# Notebook: a minibinder against a YhbY family RNA-binding protein

## Target and starting design

The target was a YhbY family RNA-binding protein from the DPANN group of archaea; the chain used may be one domain of it.

Target sequence: MNLFAAKFQIGKQGVTDGVINSLNNAMKSHRQVRVSVLKSATRNREELKKIAENLKNKIKYKTSCRVIGYTIILIKTK

The binder was a 93-residue helical minibinder.

Starting design: SAFERELQELYDEAMTVFEEAAEIIYKEDDDADELVELLVHTVAAALRENGEDAVEELGVEDEEGAQRLIDEAVQSFKREARRYARRAKRRHQ

The predicted pose of the binder on its target:
Amino acid sequence: MNLFAAKFQIGKQGVTDGVINSLNNAMKSHRQVRVSVLKSATRNREELKKIAENLKNKIKYKTSCRVIGYTIILIKTK
Amino acid sequence: SAFERELQELYDEAMTVFEEAAEIIYKEDDDADELVELLVHTVAAALRENGEDAVEELGVEDEEGAQRLIDEAVQSFKREARRYARRAKRRHQ
């Protein structure tokens, strides 16, 4: 794979239409994406899980969604 | 220490995430070898980033020592993840 994973951040505005559009664009050419959830968005593990589910449900690609610390990893699936 | 405990928890979480995702990739993708190698780097980057965040959040005084521990965790993760991947590949051939 000559493409590296794209990196995005979620801040105090949360999961915006802009973030979703950017993720959809990146996932045209990236099979894996990292999304860092900043302290300004949340420090709560339950809210982090809700953000991850929200991203998975709103992006147009089918993905496996995993969390490490406060980083969400999205992996395109078939 | 609190930092070492947090780093160990991040490491364990990273290994679990890697293992579960690698199994799916080997089951479903024709170019699985390249995708799994990309996954090693994606997860290693998340582990490093979260380890570095923990240094700041916990106020670790010996930042150089903490960085050495993070480097060791990342290298150990890559070694173990690649070992797991080789075994997973054989199971799915």
């Amino acid at each position: 794979m000559n493409l590296f994973a794209a990196k995005f951040q979620i801040g105090k505005q949360g999961v915006t239409d802009g973030v979703i559009n950017s993720l959809n664009n990146a996932m045209k050419s990236h099979r894996q994406v990292r999304v860092s959830v900043l302290k300004s968005a949340t420090r709560n593990r339950e809210e982090l899980k809700k953000i991850a589910e929200n991203l998975k449900n709103k992006i147009k690609y089918k993905t496996s969604c995993r969390v490490i610390g406060y980083t969400i990893i999205l992996i395109k699936t078939k | 220490s609190a930092f070492e405990r947090e780093l160990q928890e991040l490491y364990d979480e990273a290994m679990t995430v890697f293992e579960e995702a690698a199994e799916i990739i080997y089951k479903e993708d024709d170019d699985a070898d390249e995708l799994v190698e990309l996954l090693v780097h994606t997860v290693a980057a998340a582990l490093r980033e979260n380890g570095e965040d923990a240094v700041e959040e916990l106020g670790v005084e010996d930042e150089e020592g903490a960085q050495r521990l993070i480097d060791e965790a990342v290298q150990s993760f890559k070694r173990e993840a690649r070992r797991y991947a080789r075994r997973a590949k054989r199971r799915h051939q």

Structures and changes in binding were both computed with a prediction model; nothing was tested in the lab.

The site was strongly basic. Lys7, Arg34, Arg66 and Lys76 lay on target strands, Arg45 on a helix, and Arg31 and Lys78 in loops. Among these charges sat a nonpolar patch around Ile68, Ile73 and Ile75, with Gly69 and Tyr70 in a loop beside it. In the starting model, two binder helices covered this surface. Each mutation below was made on the template, meaning the best design so far.

## Glu49→Asp

Glu49, on the binder's second helix, formed salt bridges with target Lys7 and Arg34 and a hydrogen bond with Ser36. With Glu49→Asp in place, predicted binding was about the same as for the template, which was kept. Asp49 held both salt bridges but lost the Ser36 bond. The retained negative charge probably mattered more than that one bond.

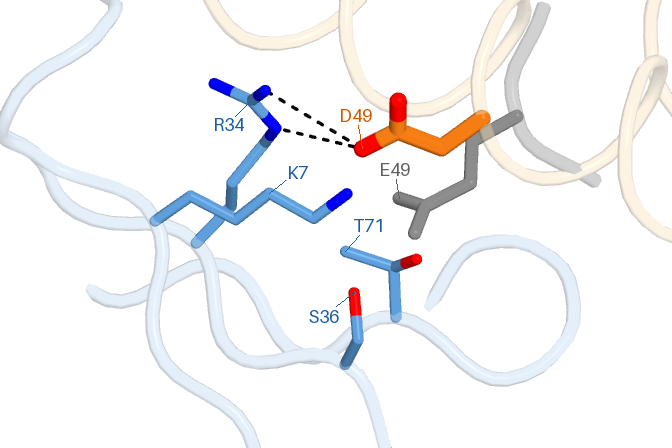
Glu49→Asp, with the old side chain in gray, the new one in orange, and target residues Lys7, Arg34, Ser36 and Thr71 in blue. These views use one predicted model apiece and draw its polar contacts as dashes; the discussion ignores those that don't recur across predictions.

## Asn50→Thr

Next along the same helix, Asn50 hydrogen-bonded to the backbone of target Ile68 and Tyr70 and to Thr71, and rested against Gly69. As for Asn50→Thr, the binder ended up with far worse predicted binding, and the template stayed. Thr50 kept every contact except the bond to Tyr70. Nearby, binder Ala46 shifted its packing from Ile68 to Ile73, and Thr42 lost Ile73. Thr's smaller polar group may not replace Asn's amide here.

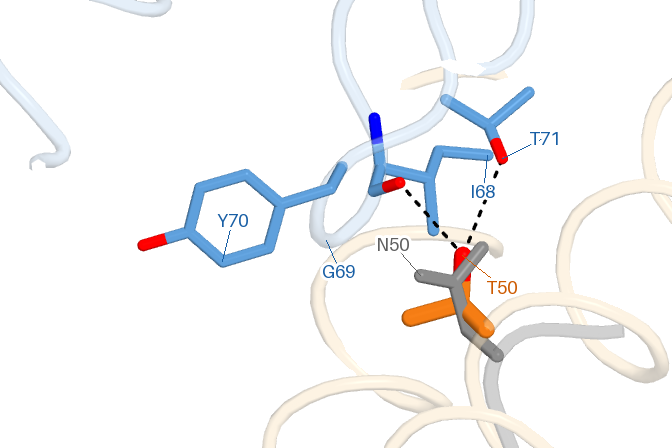
Asn50→Thr beside target Ile68, Gly69, Tyr70 and Thr71.

## Leu38→Val

Leu38, on the second helix, packed against target Gln32. Following Leu38→Val, this binder was predicted to bind about as strongly as before, so the template did not change. Val38 still met Gln32 and also touched Met1, Leu3 and Phe4, while binder Glu13 lost its packing on Ile68. Both side chains are nonpolar, which may be why the swap was tolerated.

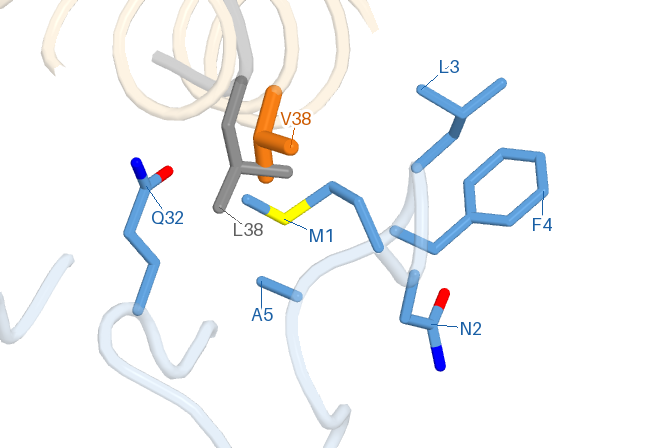
Leu38→Val near target Met1, Asn2, Leu3, Phe4, Ala5 and Gln32.

## Leu39→Tyr

Leu39 packed on target Gln32 and made a hydrogen bond to it through its own backbone. When Leu39→Tyr was applied to the binder, binding was expected to stay flat, and the template was retained. Tyr39 turned to Ile73 and Ile75 and gave up both Gln32 contacts. The new nonpolar packing may have offset those losses.

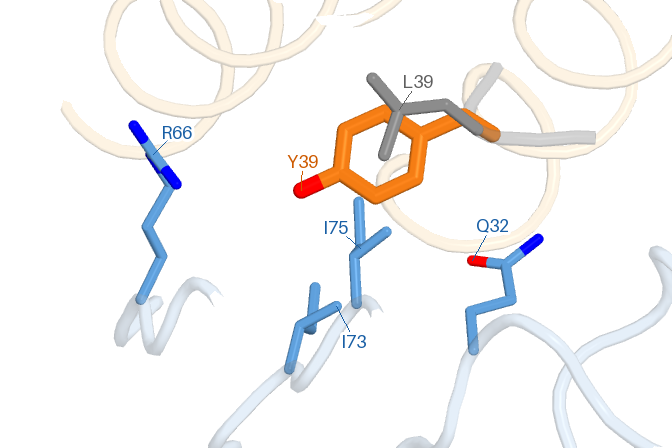
Leu39→Tyr near target Gln32, Arg66, Ile73 and Ile75.

## Leu10→Asp

Leu10, on the first helix at the rim of the site, made only slight contact with target Ile68 and Gly69. With Leu10→Asp in place, predicted binding was far weaker than for the template, which stayed as it was. Asp10 grazed the same two residues plus Arg45. Contacts this light do not explain so large a drop; losing a nonpolar side chain is one possible cause.

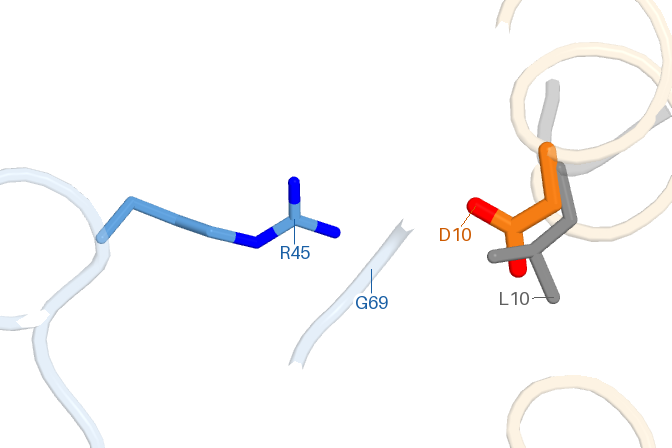
Leu10→Asp near target Arg45 and Gly69.

## Ala14→Tyr

Ala14, one turn along the first helix, packed directly on target Ile68. As for Ala14→Tyr, the binder ended up with far worse predicted binding, and the mutation was dropped. The model gave no placement reliable enough for reading Tyr14's contacts. The likely problem was bulk, since Tyr is much larger than Ala.

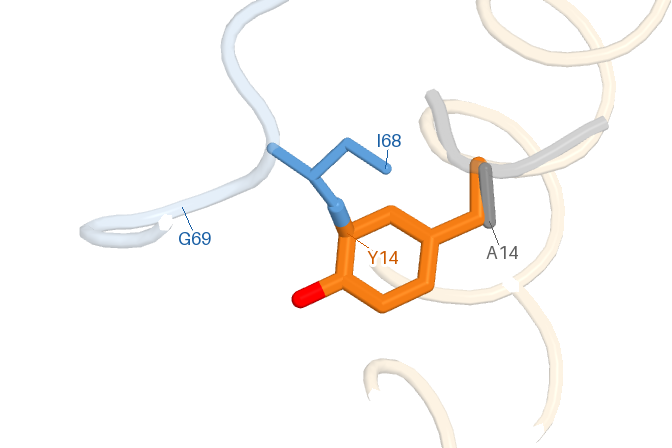
Ala14→Tyr near target Ile68 and Gly69.

## Glu49→His

This design returned to Glu49, whose acid paired with target Lys7 and Arg34 and hydrogen-bonded to Ser36. Following Glu49→His, the binder was predicted to bind more weakly, and the template was kept. His49 only brushed Ser36 and Thr71, with both salt bridges gone. Binder Glu13 and Ala14 also lost their packing on Ile68, while a salt bridge appeared between binder Glu57 and target Lys39. Loss of the negative charge is the probable cause, in keeping with the tolerated Asp.

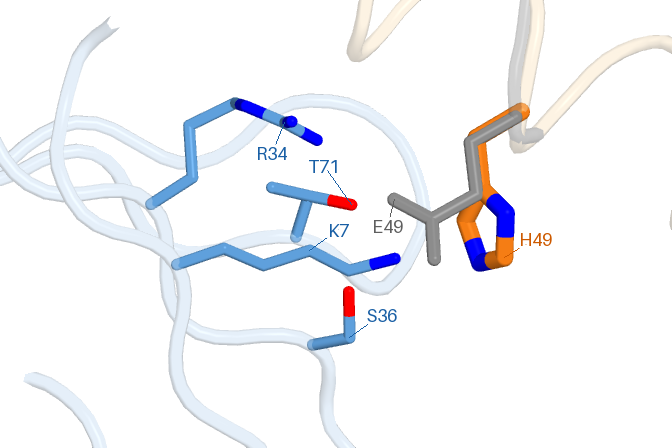
Glu49→His near target Lys7, Arg34, Ser36 and Thr71.

## Ala14→Gln

Ala14 was tested again, still packed on target Ile68 in the template. When Ala14→Gln was applied to the binder, predicted binding went down sharply, and the template stayed in use. Again the model offered no dependable pose, so the new contacts are unknown. Gln, like Tyr, is larger than Ala, which suggests that room is short here; its polarity may also suit Ile68 poorly.

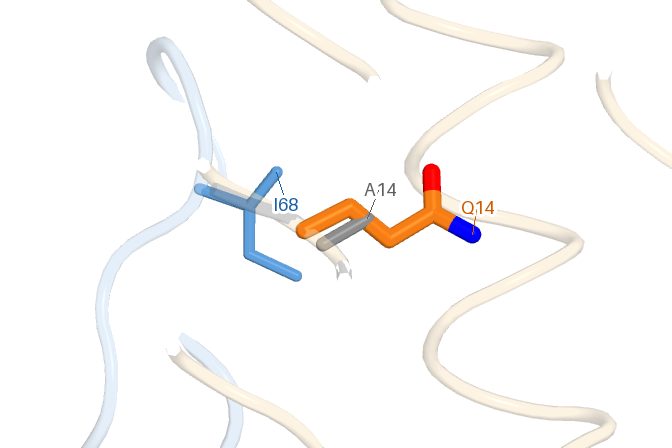
Ala14→Gln near target Ile68.

## Asn50→Arg

Asn50 still bonded to the backbone of target Ile68 and Tyr70 and to Thr71, and packed on Gly69. With Asn50→Arg in place, predicted binding was far weaker than for the template, which was not replaced. No trustworthy pose was available for Arg50. A long, positively charged side chain probably fits poorly where the compact Asn sat, on a surface already rich in positive charge.

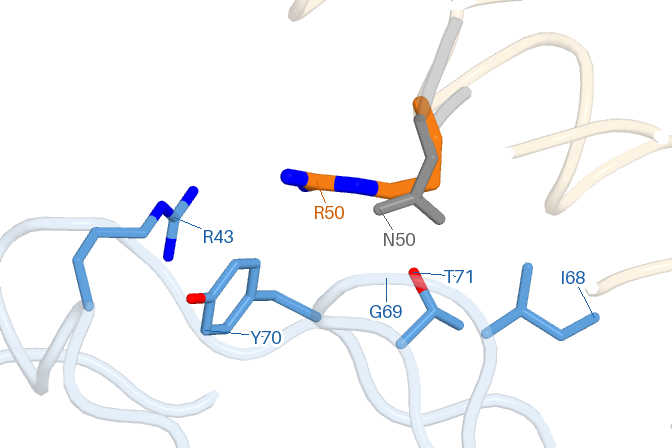
Asn50→Arg near target Arg43, Ile68, Gly69, Tyr70 and Thr71.

## Val17→Asp

Val17, at the middle of the first helix's contact face, packed on target Arg66 and Ile68. As for Val17→Asp, the binder ended up with far worse predicted binding, and Val was retained. Asp17 still lay against Arg66 but lost Ile68. Salt bridges from binder Asp30 to Lys78 and Glu57 to Lys39 appeared elsewhere, without rescuing the design. A charged group is likely a poor partner for Ile68.

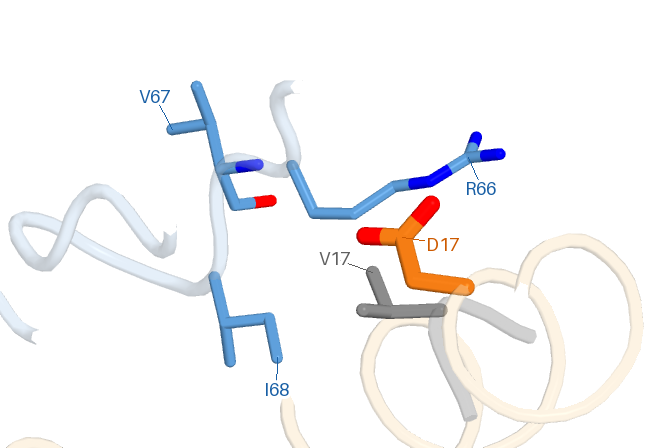
Val17→Asp near target Arg66, Val67 and Ile68.

## Glu13→Arg

Glu13, on the first helix, formed a salt bridge with target Arg45, packed on Ile68 and hydrogen-bonded to the backbone of Gly69. Following Glu13→Arg, this binder was predicted to bind far more weakly, and the template was unchanged. The model gave no confident placement for Arg13. Reversing the charge would be expected to replace attraction to Arg45 with repulsion.

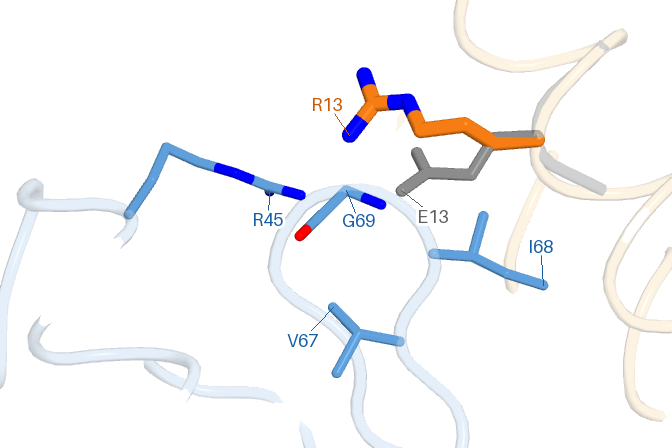
Glu13→Arg, with the variant laid onto the earlier design's pose, near target Arg45, Val67, Ile68 and Gly69.

## Val17→Tyr

In the template, Val17 still packed on target Arg66 and Ile68. When Val17→Tyr was applied to the binder, predicted binding went down by a large margin, so the mutation was not kept. Tyr17 held both contacts and added Ile73, but binder Ala46 lost its packing on Ile68. The larger ring may have crowded its neighbors despite the added contact.

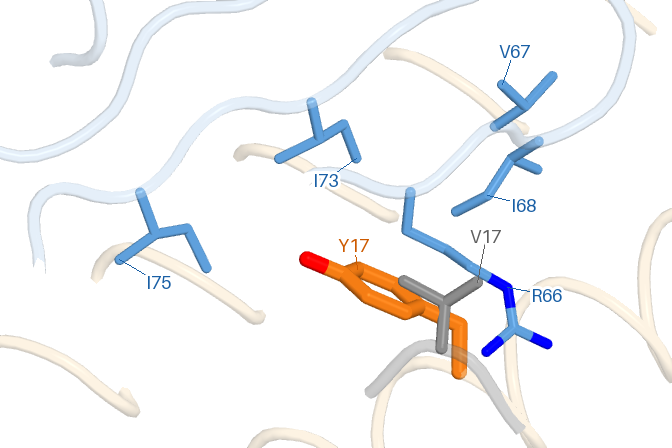
Val17→Tyr near target Arg66, Val67, Ile68, Ile73 and Ile75.

## Glu28→Ala

Glu28, near the end of the first helix, only grazed target Lys78. With Glu28→Ala in place, predicted binding was about the same as for the template, which was kept. Ala28 touched Lys78 just as lightly. The original side chain probably contributed little.

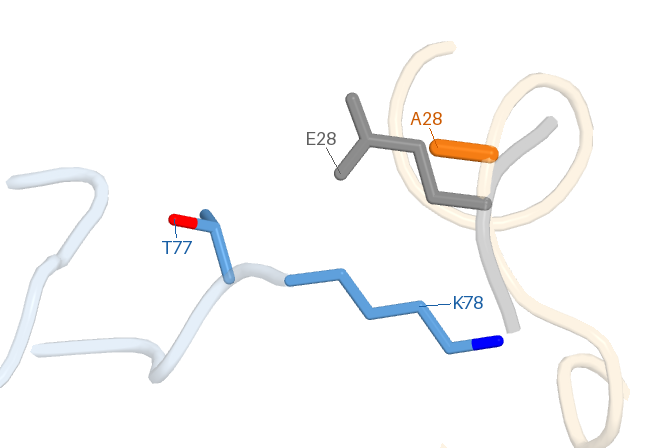
Glu28→Ala near target Thr77 and Lys78.

## Asp29→Glu

Asp29, in the loop joining the two helices, formed a salt bridge with target Arg31. As for Asp29→Glu, the binder ended up with better predicted binding, and this design became the new template. Glu29 kept the salt bridge and added a hydrogen bond to the backbone of Lys78. Binder Asp30 and Asp31 also gained salt bridges, to Lys78 and Arg31 respectively. The longer acid probably reached more of this basic edge.

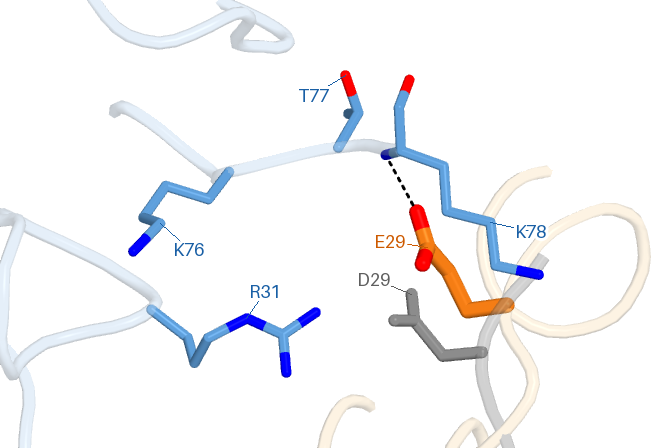
Asp29→Glu near target Arg31, Lys76, Thr77 and Lys78.

## Ala21→Leu

With Glu29 now in the template, Ala21 on the first helix made only slight contact with target Arg66 and Ile75. Following Ala21→Leu, this binder was predicted to bind more strongly, and it became the template in turn. Leu21 packed fully on both residues, and binder Ile25 gained packing on Ile75. The larger nonpolar side chain likely filled space that Ala had left open.

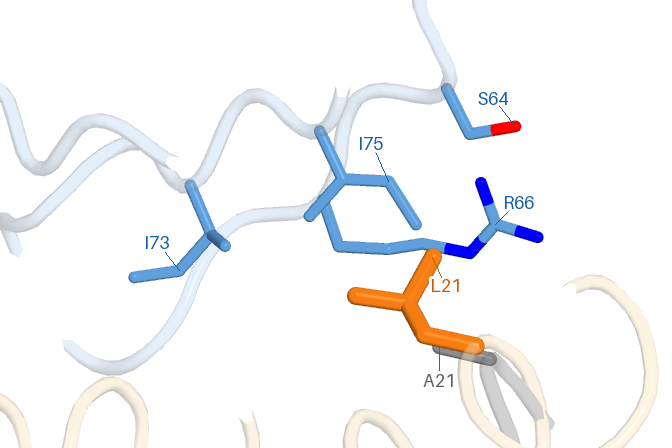
Ala21→Leu near target Ser64, Arg66, Ile73 and Ile75.

## Val17→Phe

The template now carried both Glu29 and Leu21, with Val17 still on target Arg66 and Ile68. When Val17→Phe was applied to the binder, predicted binding went down steeply, and the template stood. Phe17 kept both contacts and added Val67; binder Leu39 gained Ile75 while Ile25 lost it. The contact list does not account for the size of the drop, though excess bulk, as with Tyr, is a plausible reason.

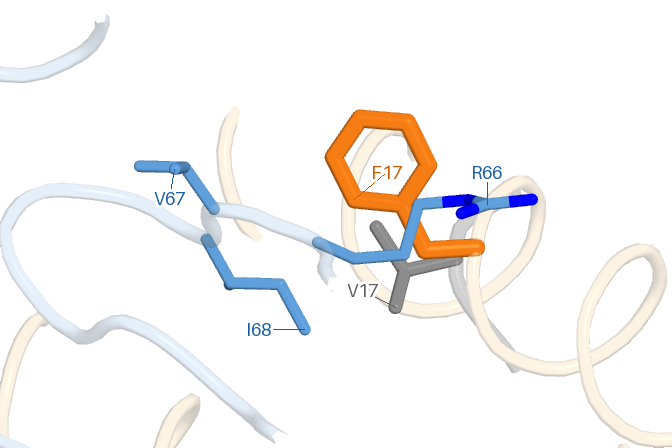
Val17→Phe near target Arg66, Val67 and Ile68.

## Final design

The best design carried two mutations, Asp29→Glu and Ala21→Leu. Its predicted binding was far better than that of the starting design, and its interface was modelled with confidence.

Final design: SAFERELQELYDEAMTVFEELAEIIYKEEDDADELVELLVHTVAAALRENGEDAVEELGVEDEEGAQRLIDEAVQSFKREARRYARRAKRRHQ

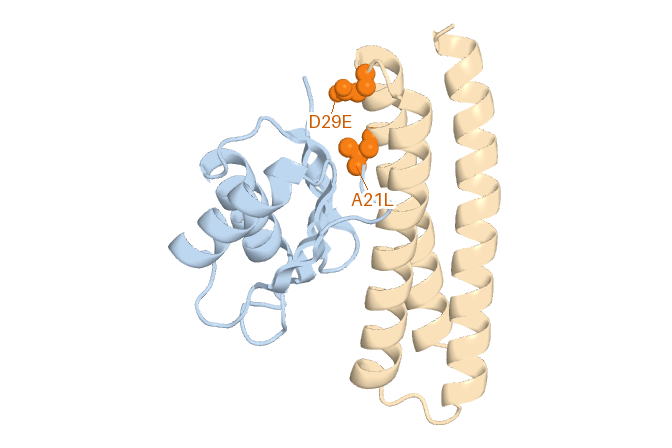
The whole final complex, with the target in pale blue, the binder in pale orange, and the side chains that differ from the start as orange spheres.

## What this target wants from a binder

The predictions favor acids facing the target's basic residues. Glu13 met Arg45, and reversing its charge was costly. At position 49, either acid served against Lys7 and Arg34, while His did not. In the loop, Glu29 was favored over Asp near Arg31 and Lys78, although neighboring acids gained contacts at the same time. Not every acid counted: Glu28 could be Ala with little change.

Around Ile68, the predictions favor a close nonpolar fit. Position 14 appears to need a small residue such as Ala, and position 17 a mid-sized nonpolar one such as Val; Asp, Tyr and Phe all fared far worse there. Beside Arg66 and Ile75, position 21 had room for Leu. Positions 38 and 39 were more forgiving, accepting Val and Tyr respectively. Leu10 should stay nonpolar on present evidence, though its slight contacts leave the reason uncertain.

Position 50 favors Asn, which bonded to the Ile68–Thr71 stretch; neither Thr nor Arg replaced it. Overall, the things to avoid are added positive charge at positions 13 and 50, bulk at 14 and 17, and a charged group against Ile68.